A small protein binder for a bacterial ParE-like toxin, one change at a time

The target is a ParE-like toxin domain, the toxin half of a type II bacterial toxin-antitoxin system. The chain used here is short, and residues are numbered along it from the first one shown.

Target sequence: MKVYETQKFRRLREKLKSNTEKDALKNAIVEVVKNPLAYKKLKGEFKDMRRYKYTIDGQERRLIFKIEGDILYLVSFGPREGIYK

The binder is a 92-residue miniprotein, also numbered from its first residue.

Starting binder: GDEAVEEVIDEYVQEALEEAESEEDIYDFVYDLIFAAEELSEGSLKELKKFFKKAFGRAFAKYAPGKKKKIYIEIADRVVDDVIDWEEKLDN

The predicted pose of the binder on its target:
Amino acid sequence: MKVYETQKFRRLREKLKSNTEKDALKNAIVEVVKNPLAYKKLKGEFKDMRRYKYTIDGQERRLIFKIEGDILYLVSFGPREGIYK
Amino acid sequence: GDEAVEEVIDEYVQEALEEAESEEDIYDFVYDLIFAAEELSEGSLKELKKFFKKAFGRAFAKYAPGKKKKIYIEIADRVVDDVIDWEEKLDN
Repeated sequence: MKVYETQKFRRLREKLKSNTEKDALKNAIVEVVKNPLAYKKLKGEFKDMRRYKYTIDGQERRLIFKIEGDILYLVSFGPREGIYK
Repeated sequence: GDEAVEEVIDEYVQEALEEAESEEDIYDFVYDLIFAAEELSEGSLKELKKFFKKAFGRAFAKYAPGKKKKIYIEIADRVVDDVIDWEEKLDN
């Protein structure tokens, strides 16, 4: 499976300063590559996209990716702060 | 353009409202959309914040049940702030 990233993903990834954030993202990508079809699909016009949830010190993050044939596209990632538990 | 992305948000909000069982579900749907849709929109983080708040605000005002319009719009505003503010911190 070939792995590509969008311009947005690359810009966000390159701006990460914390080694904790960088390592967590790297591990998330590794997990998605292992079994990309295991993760929840998005809705609407984004039904070909999926999301993987991961945590950093108890704080949720999301990795959004898309599968087209034998290609995995890394679309975006970011926080989900627990405003509601 | 922005109008095409706004139409995508409109359709997504309709589907999300059909499936949402709680306010937590609205948070999840809005987070998922912003991360999926942000690549489709160009502009400064300030412009994107304004755009997403406006697009979600209009969509929830149009489709959410009357008693829930205000709270769902407030949820969308909070999520947009959370995501965009996080990205702004990365720029600094």

The site on the target combines two kinds of surface. Phe46, Ile64, Phe77 and Pro79 offer nonpolar area, with Leu12 and Leu16 on a nearby helix. Around them lies much positive charge: Lys8, Lys15, Lys43, Arg51, Arg62 and Arg80. Glu45 and Glu81 are negative spots in this mostly positive setting. The starting binder meets the site with three helices. Helix 1 runs near the loop holding Lys43 to Phe46, helix 2 supplies the most contacts, and helix 4 reaches Pro79, Glu81 and Lys15. Every structure and every outcome described below is computed from modelled interfaces; none has been measured in an experiment. Each variant is compared with the best design so far, which at first is the starting binder.

The first variant carries E39D. Glu39, on helix 2, packs against the target's Thr6. One would expect this variant to bind the target about as tightly as the best design so far, which therefore stays unchanged. In the model, Asp39 leaves Thr6 and rests against Lys8 instead. The replacement keeps the negative charge and only shortens the side chain, which may be why so little changes.

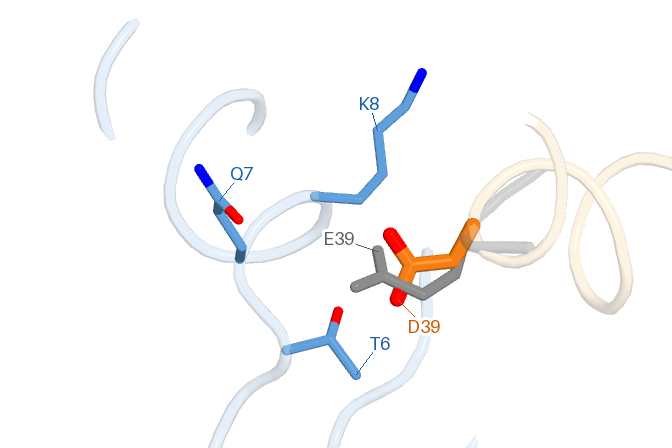
E39D on the binder, old side chain gray and new one orange, with target residues Thr6, Gln7 and Lys8 in blue. Dashes in these pictures mark polar contacts in a single prediction; a bond that most other predictions lack is treated as absent in the text.

The next variant combines F29M, F35P and R78Y. On helix 2, Phe29 touches the target's Lys43, while Phe35 packs on Arg62, Ile64, Phe77, Gly78 and Pro79. Arg78, on helix 4, lies against Ile83. If tested, this variant should come out roughly level with the best design so far, so none of the three is carried forward. Pro35 keeps only Ile64, and Met29 and Tyr78 hold no steady contact. Binder residue Tyr12 gains contacts with Leu42 and Phe46, but the contacts do not really explain how the prediction stays level after such losses.

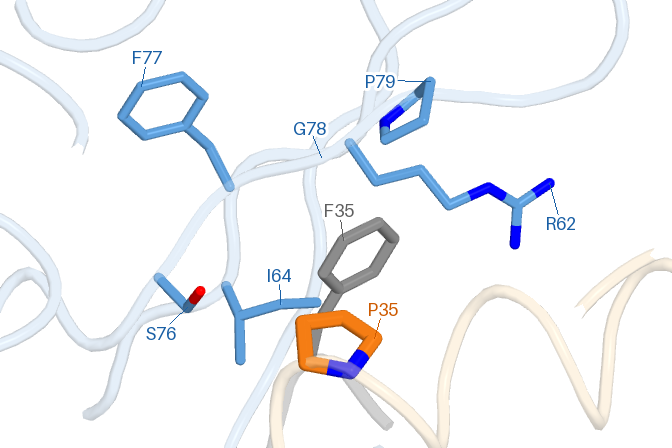
F35P on the binder, beside target residues Arg62, Ile64, Ser76, Phe77, Gly78 and Pro79.

L90W comes alone. Leu90 sits near the end of helix 4, against the target's Lys15. The predicted affinity flag for this variant points down, and the best design so far is kept. Trp90 actually touches more of the target: Leu12, Lys15 and Leu16. Elsewhere, though, Phe35 loses Pro79, Glu39 loses Thr6 and Asp82 loses a hydrogen bond to the backbone of Glu81. Perhaps the bulkier ring is accommodated only at the expense of those neighbors.

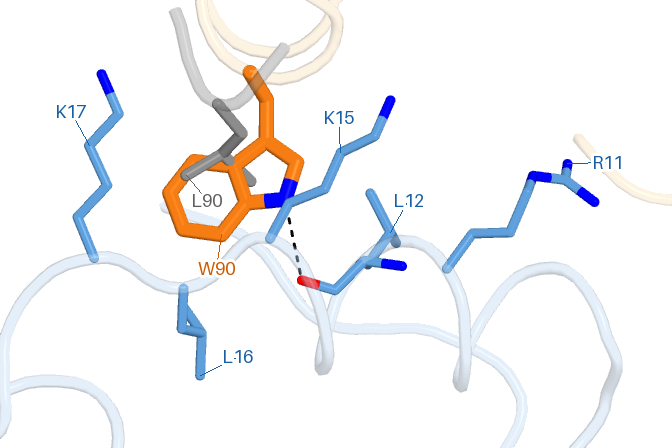
L90W on the binder, beside target residues Arg11, Leu12, Lys15, Leu16 and Lys17.

Now E11D, A36S and E87M together. Glu11, on helix 1, sits near the target's Glu45, a like charge. Ala36, on helix 2, packs on Phe46, and Glu87, on helix 4, pairs with Lys8 in a salt bridge and touches Leu12. Let's talk about what the trio does: it is predicted to hurt binding, and the best design so far stands. The new side chains cannot be placed reliably in the model. Met87 has no charge with which to pair with Lys8, a possible contributor, but the three effects cannot be separated.

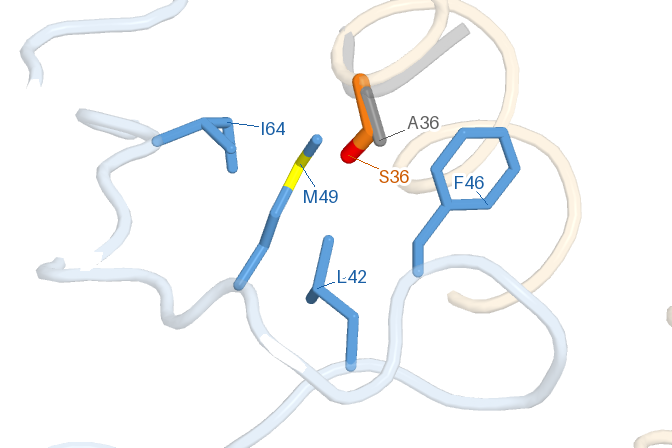
A36S on the binder, beside target residues Leu42, Phe46, Met49 and Ile64.

R78K is a single replacement on helix 4, where Arg78 packs on the target's Ile83. With it, the predicted association seems to hold, and the best design so far is unchanged. Lys78 makes only slight contact with Gly82 and Ile83, while nearby Asp82 loses its hydrogen bond to the backbone of Glu81 and also its close approach to that like charge. Lys preserves the positive charge of Arg, which may help keep the result level.

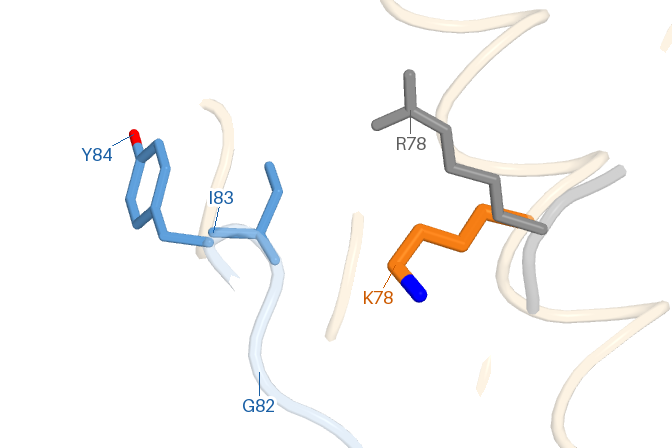
R78K on the binder, beside target residues Gly82, Ile83 and Tyr84.

W86E changes a large aromatic residue on helix 4. Trp86 packs on the target's Phe77, Gly78 and Pro79. The interface after this replacement is predicted to be plausibly less stable, so Trp86 remains in the best design so far. The position of Glu86 is too uncertain to assign contacts. A charged side chain is probably a poor substitute for a broad aromatic one on this largely nonpolar patch.

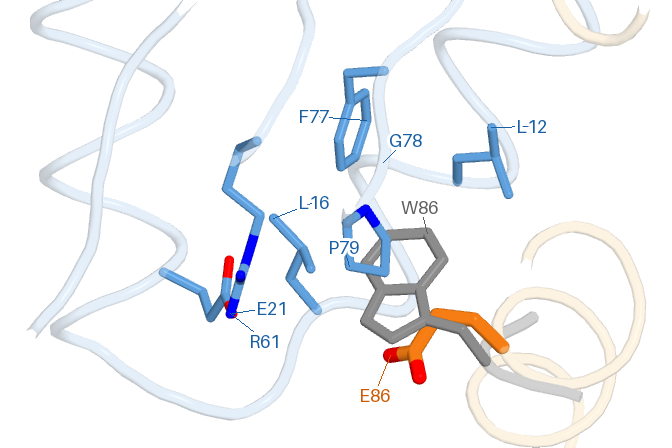
W86E on the binder, beside target residues Leu12, Leu16, Glu21, Arg61, Phe77, Gly78 and Pro79.

D82T is also on helix 4. Asp82 packs on the target's Glu81 and hydrogen-bonds to its backbone, yet it also brings one negative charge close to another. One would expect the D82T variant to bind the target more tightly than the best design so far, and it takes over that role. Thr82 still packs on Glu81, and binder residue Tyr31 now touches Glu81 too. Removing the like-charge clash is a likely reason, apparently worth more than the lost hydrogen bond.

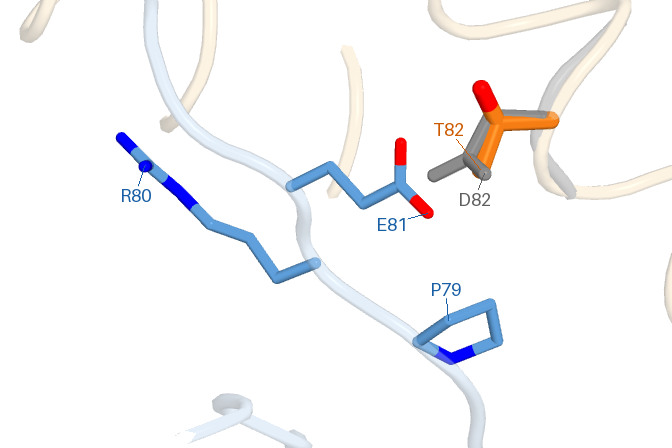
D82T on the binder, beside target residues Pro79, Arg80 and Glu81.

With Thr82 in place, the following variant makes three replacements: E11L, D28Y and L33T. Glu11 lies near the target's Glu45. Asp28, on helix 2, forms salt bridges with Arg62 and Arg80, and its own backbone hydrogen-bonds to Arg62; Glu60 is a like charge nearby. Leu33, also on helix 2, packs on Phe46. If tested, this variant should come out far behind the best design so far, which is retained. None of the new side chains has a dependable placement. Tyr28 cannot supply the negative charge that pairs with the two arginines, which may account for part of the large predicted drop.

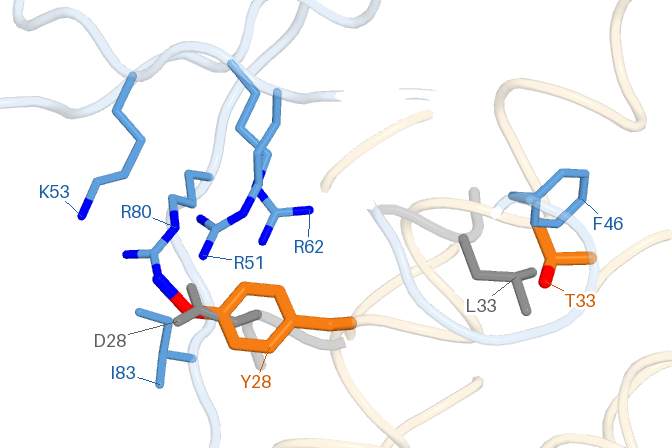
D28Y and L33T on the binder, beside target residues Phe46, Arg51, Lys53, Arg62, Arg80 and Ile83.

Y27R is tried by itself. Tyr27, on helix 2, packs on the target's Gly82 and Ile83. The affinity flag for this variant is predicted to read down, and Tyr27 is kept. Arg27 does form a salt bridge with Glu81, and binder residue Asp28 gains salt bridges with Arg51 and Lys53. But Arg27 also sits close to Arg80, another positive charge, and gives up the packing of the aromatic ring. That crowding of like charges is a plausible cause.

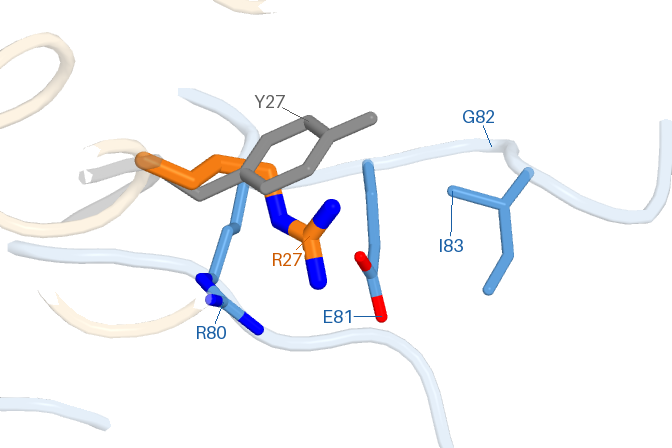
Y27R on the binder, beside target residues Arg80, Glu81, Gly82 and Ile83.

The same Y27R replacement now appears with W86Y, again on the best design so far. Tyr27 touches the target's Gly82 and Ile83, and Trp86 covers Phe77, Gly78 and Pro79. Let's talk about the pair: it is predicted to hurt binding badly, and neither replacement is carried forward. Arg27 behaves as before, while Tyr86 trades Phe77 for Tyr84. Since Y27R alone gives a smaller predicted loss, W86Y seems to add damage of its own in this setting, perhaps because the smaller ring covers less of the patch.

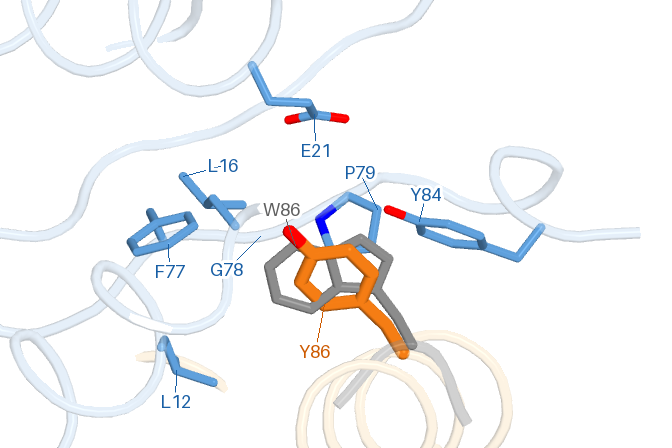
W86Y on the binder, beside target residues Leu12, Leu16, Glu21, Phe77, Gly78, Pro79 and Tyr84.

Next, D32Q, A37W and L90D together. On helix 2, Asp32 packs on the target's Leu42 and forms salt bridges with Arg51 and Arg62, and Ala37 packs on Phe46. Leu90, on helix 4, packs on Lys15 and Leu16. With these replacements the predicted association seems to deteriorate severely, and the best design so far stays. The new contacts cannot be read with confidence. Gln32 is neutral and so cannot keep the salt bridges, one likely factor among three that remain untangled.

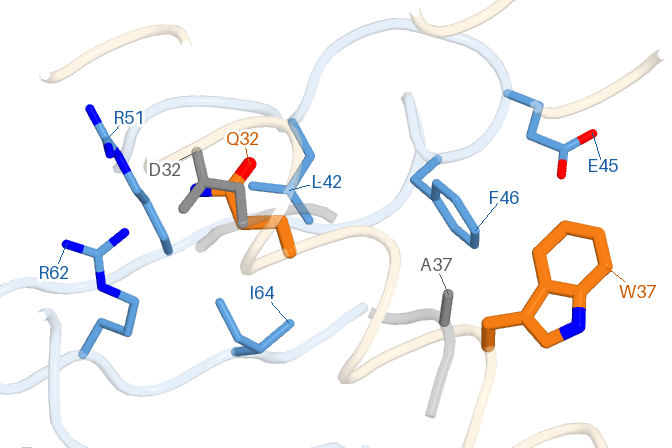
D32Q and A37W on the binder, beside target residues Leu42, Glu45, Phe46, Arg51, Arg62 and Ile64.

Another triple follows: Y31R, R78M and E87H. Tyr31, on helix 2, packs on the target's Arg62, Pro79, Arg80 and Glu81 and hydrogen-bonds to the backbone of Glu81. On helix 4, Arg78 packs on Tyr84, and Glu87 pairs with Lys8 and touches Leu12. The interface is predicted to be much less stable than before, and nothing is carried forward. The model leaves all three new side chains unsettled. Arg31 would bring positive charge toward Arg62 and Arg80, a possible part of the problem.

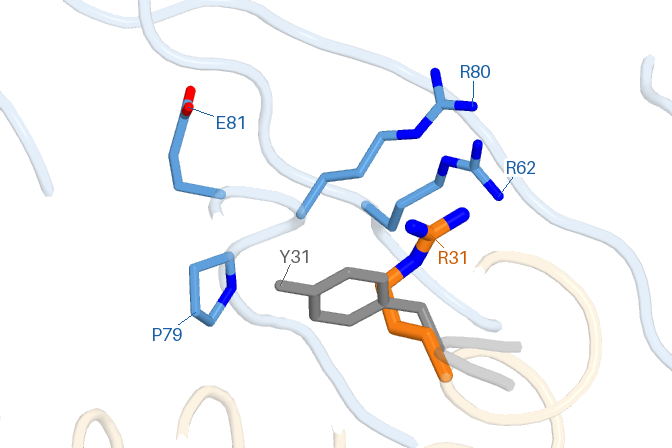
Y31R on the binder, beside target residues Arg62, Pro79, Arg80 and Glu81.

F29W and W86F exchange aromatic residues for other aromatic residues. Phe29 packs on the target's Lys43, and Trp86 on Phe77, Gly78 and Pro79. One would expect this variant to bind the target far more weakly than the best design so far, which is kept. Yet Trp29 still touches Lys43, and Phe86 still touches the same three residues. Tyr31 loses Pro79, but Thr82 gains it. These contacts do not explain so large a predicted loss, nor show which replacement causes it.

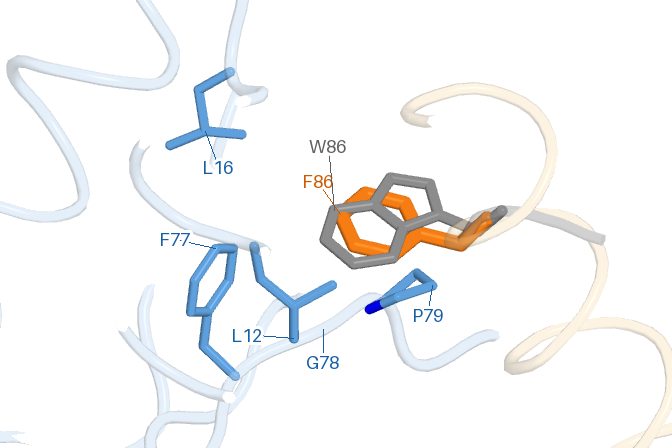
W86F on the binder, beside target residues Leu12, Leu16, Phe77, Gly78 and Pro79.

F35Y is paired with S41A. Phe35 packs on the target's Arg62, Ile64, Phe77, Gly78 and Pro79, while Ser41, in the loop after helix 2, has no steady target contact. If tested, this variant should come out ahead of the best design so far, and both replacements are carried forward. Tyr35 keeps most of the packing, exchanges Arg62 for Ser76 and adds a hydrogen bond to the backbone of Pro79. That extra polar contact is a likely source of the gain, although Ala41 came along and its share is unknown.

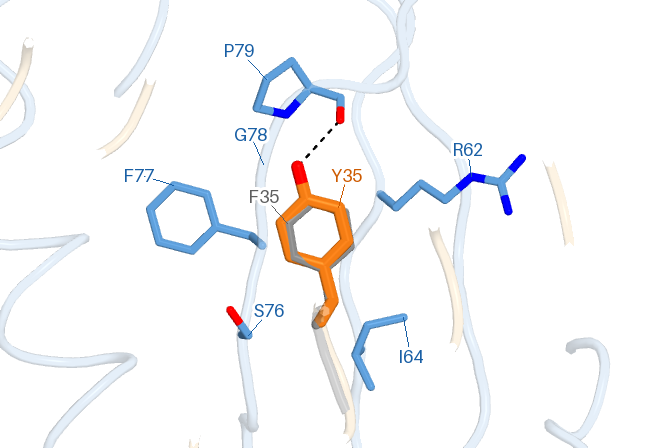
F35Y on the binder, beside target residues Arg62, Ile64, Ser76, Phe77, Gly78 and Pro79.

On this updated design, Y27R returns with V83A and D91A. Tyr27 packs on the target's Ile83. On helix 4, Val83 only grazes Pro79, and Asp91 forms a salt bridge with Lys15. The predicted affinity flag is down, so the best design so far is unchanged. Arg27 again sits near Arg80, Ala83 touches nothing steadily, and Ala91 has only a faint contact with Lys15. Like charges at Arg27 and Arg80 may contribute, as may the lost salt bridge, but their shares cannot be separated.

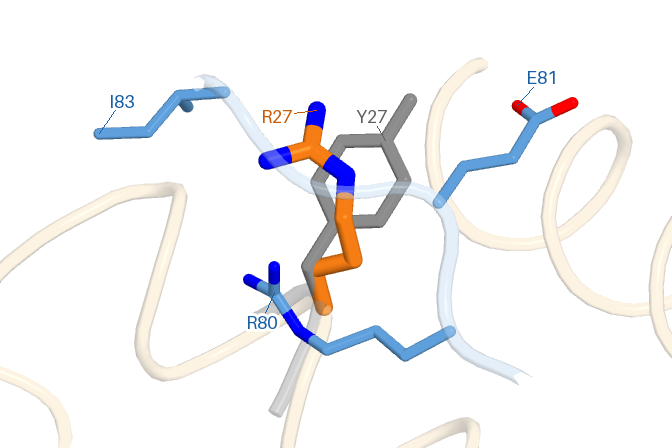
Y27R on the binder, beside target residues Arg80, Glu81 and Ile83.

The next three replacements are E11K, D77N and N92Q. Neither Glu11, on helix 1, nor Asp77, on helix 4, holds a steady contact at this stage. Asn92, the last residue, uses its backbone to hydrogen-bond to the target's Lys17. Let's talk about the combination: it is predicted to help binding, and all three replacements join the best design so far. Lys11 now packs on Glu45 and forms a salt bridge with it, while Gln92 keeps the backbone hydrogen bond. Opposite charges meeting at Glu45 offer a sensible explanation, though the variant does not isolate it.

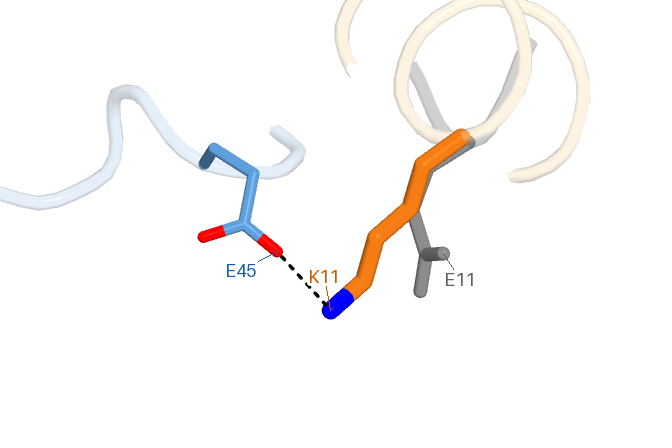
E11K on the binder, beside target residue Glu45.

V8M, Y27R and D91A are then placed on that design. Val8, on helix 1, packs on the target's Glu45 and Phe46; Tyr27 packs on Ile83; Asp91 packs on Lys15 and pairs with it. With these replacements the predicted association seems to deteriorate, and the best design so far remains. Met8 keeps both of its contacts, but Arg27 is once more close to Arg80, and Ala91 loses the salt bridge. The recurring like-charge contact is one plausible cause, with the contribution of each replacement unresolved.

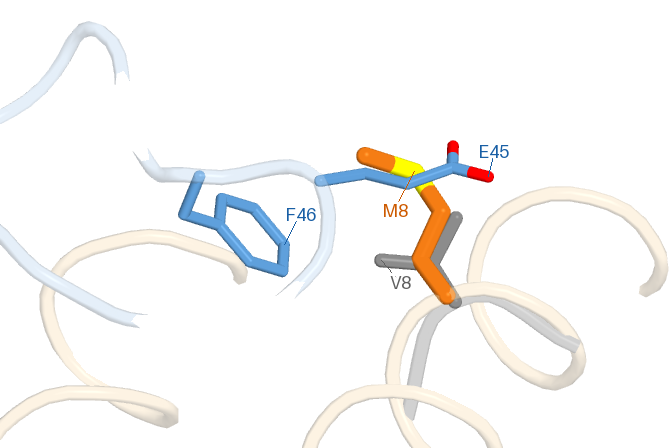
V8M on the binder, beside target residues Glu45 and Phe46.

E24T, F29L and D32H all fall on helix 2. Glu24 forms a salt bridge with the target's Arg80, Phe29 packs on Lys43, and Asp32 packs on Leu42 and Arg51 while pairing with Arg51 and Arg62. The interface after these replacements is predicted to be far less stable, so none is kept. Thr24 scarcely reaches Arg80, Leu29 has no steady contact, and His32 still packs but forms no salt bridge. The loss of negative charge facing the arginines is a likely reason, shared between two positions.

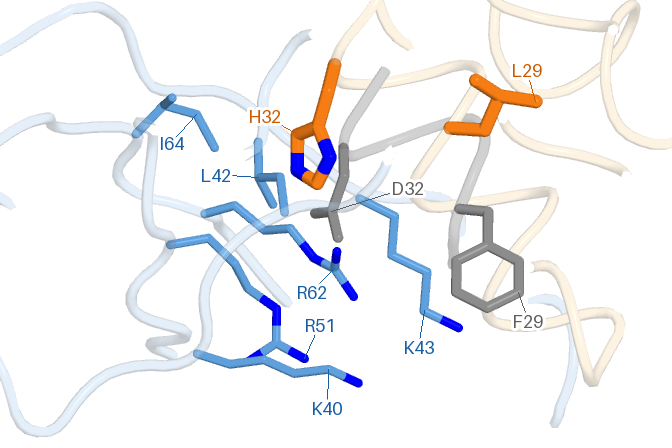
D32H and F29L on the binder, beside target residues Lys40, Leu42, Lys43, Arg51, Arg62 and Ile64.

V8L and Y35F go together. Val8 packs on the target's Glu45 and Phe46, and Tyr35 packs on Ile64, Ser76, Phe77, Gly78 and Pro79 while hydrogen-bonding to the backbone of Pro79. One would expect this variant to bind the target more weakly than the best design so far, which is kept. Leu8 holds the same two contacts. Phe35 keeps much of its packing and regains Arg62, but it cannot make the hydrogen bond, a likely reason that agrees with the earlier F35Y result.

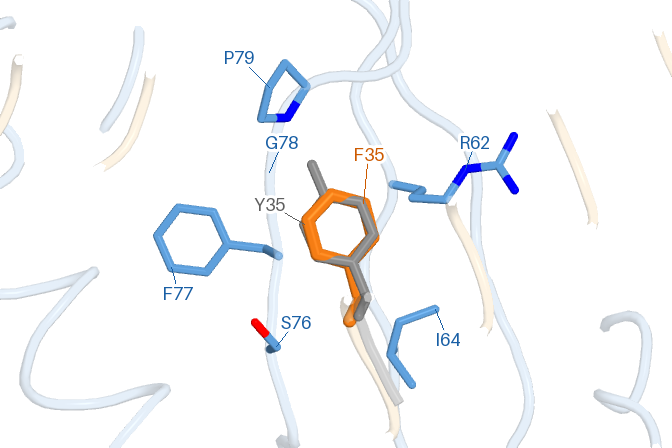
Y35F on the binder, beside target residues Arg62, Ile64, Ser76, Phe77, Gly78 and Pro79.

The overall best is therefore the design carrying D82T, F35Y, S41A, E11K, D77N and N92Q, predicted to bind far better than the starting binder.

Best design: GDEAVEEVIDKYVQEALEEAESEEDIYDFVYDLIYAAEELAEGSLKELKKFFKKAFGRAFAKYAPGKKKKIYIEIANRVVDTVIDWEEKLDQ

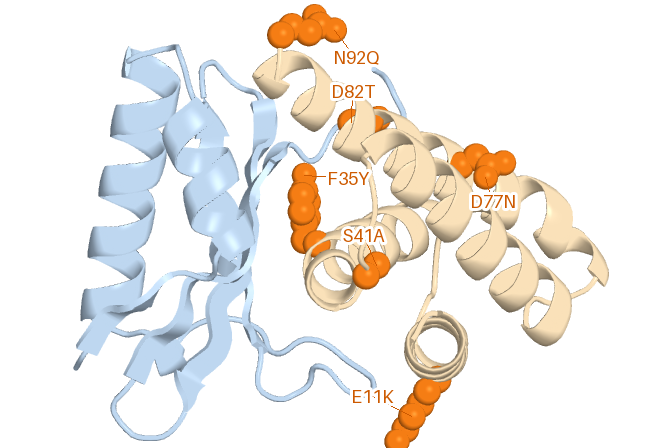
The whole complex, target pale blue and binder pale orange, with side chains that differ from the starting binder as orange spheres.

What does this target want from a binder? The predictions favor an aromatic, nonpolar center with charges matched around it. At position 35, Tyr looks best against Ile64, Phe77 and Pro79, since it packs and also hydrogen-bonds; the level result with Pro35, in a triple, is a caution against treating this position as fully understood. At position 86, Trp is favored: Glu alone is predicted to be worse, and Tyr and Phe fare badly in combinations. Tyr27 also deserves to stay, because Arg there is predicted to hurt alone and appears in three further losing variants.

Around that center, the target's arginines call for negative partners. Asp28, Asp32 and Glu24 supply them, and variants that remove these charges fall far behind, though always with other replacements present. Asp91 plays a similar part facing Lys15, with similar doubt. The target's two glutamates ask for the opposite. Near Glu81, neutral Thr82 is favored over Asp, the clearest single gain. Near Glu45, Lys11 is the promising choice, though its benefit was not isolated.

Some positions look tolerant: Glu39 accepts Asp, and Arg78 accepts Lys, with little predicted change. Size is no safe shortcut, since Trp90 gains contacts and is still predicted to be worse than Leu90. The predictions favor keeping the aromatic core, matching each charge to its neighbor, and avoiding like charges face to face. Counting contacts alone is not enough, and only an experiment can show whether any of these designs really binds.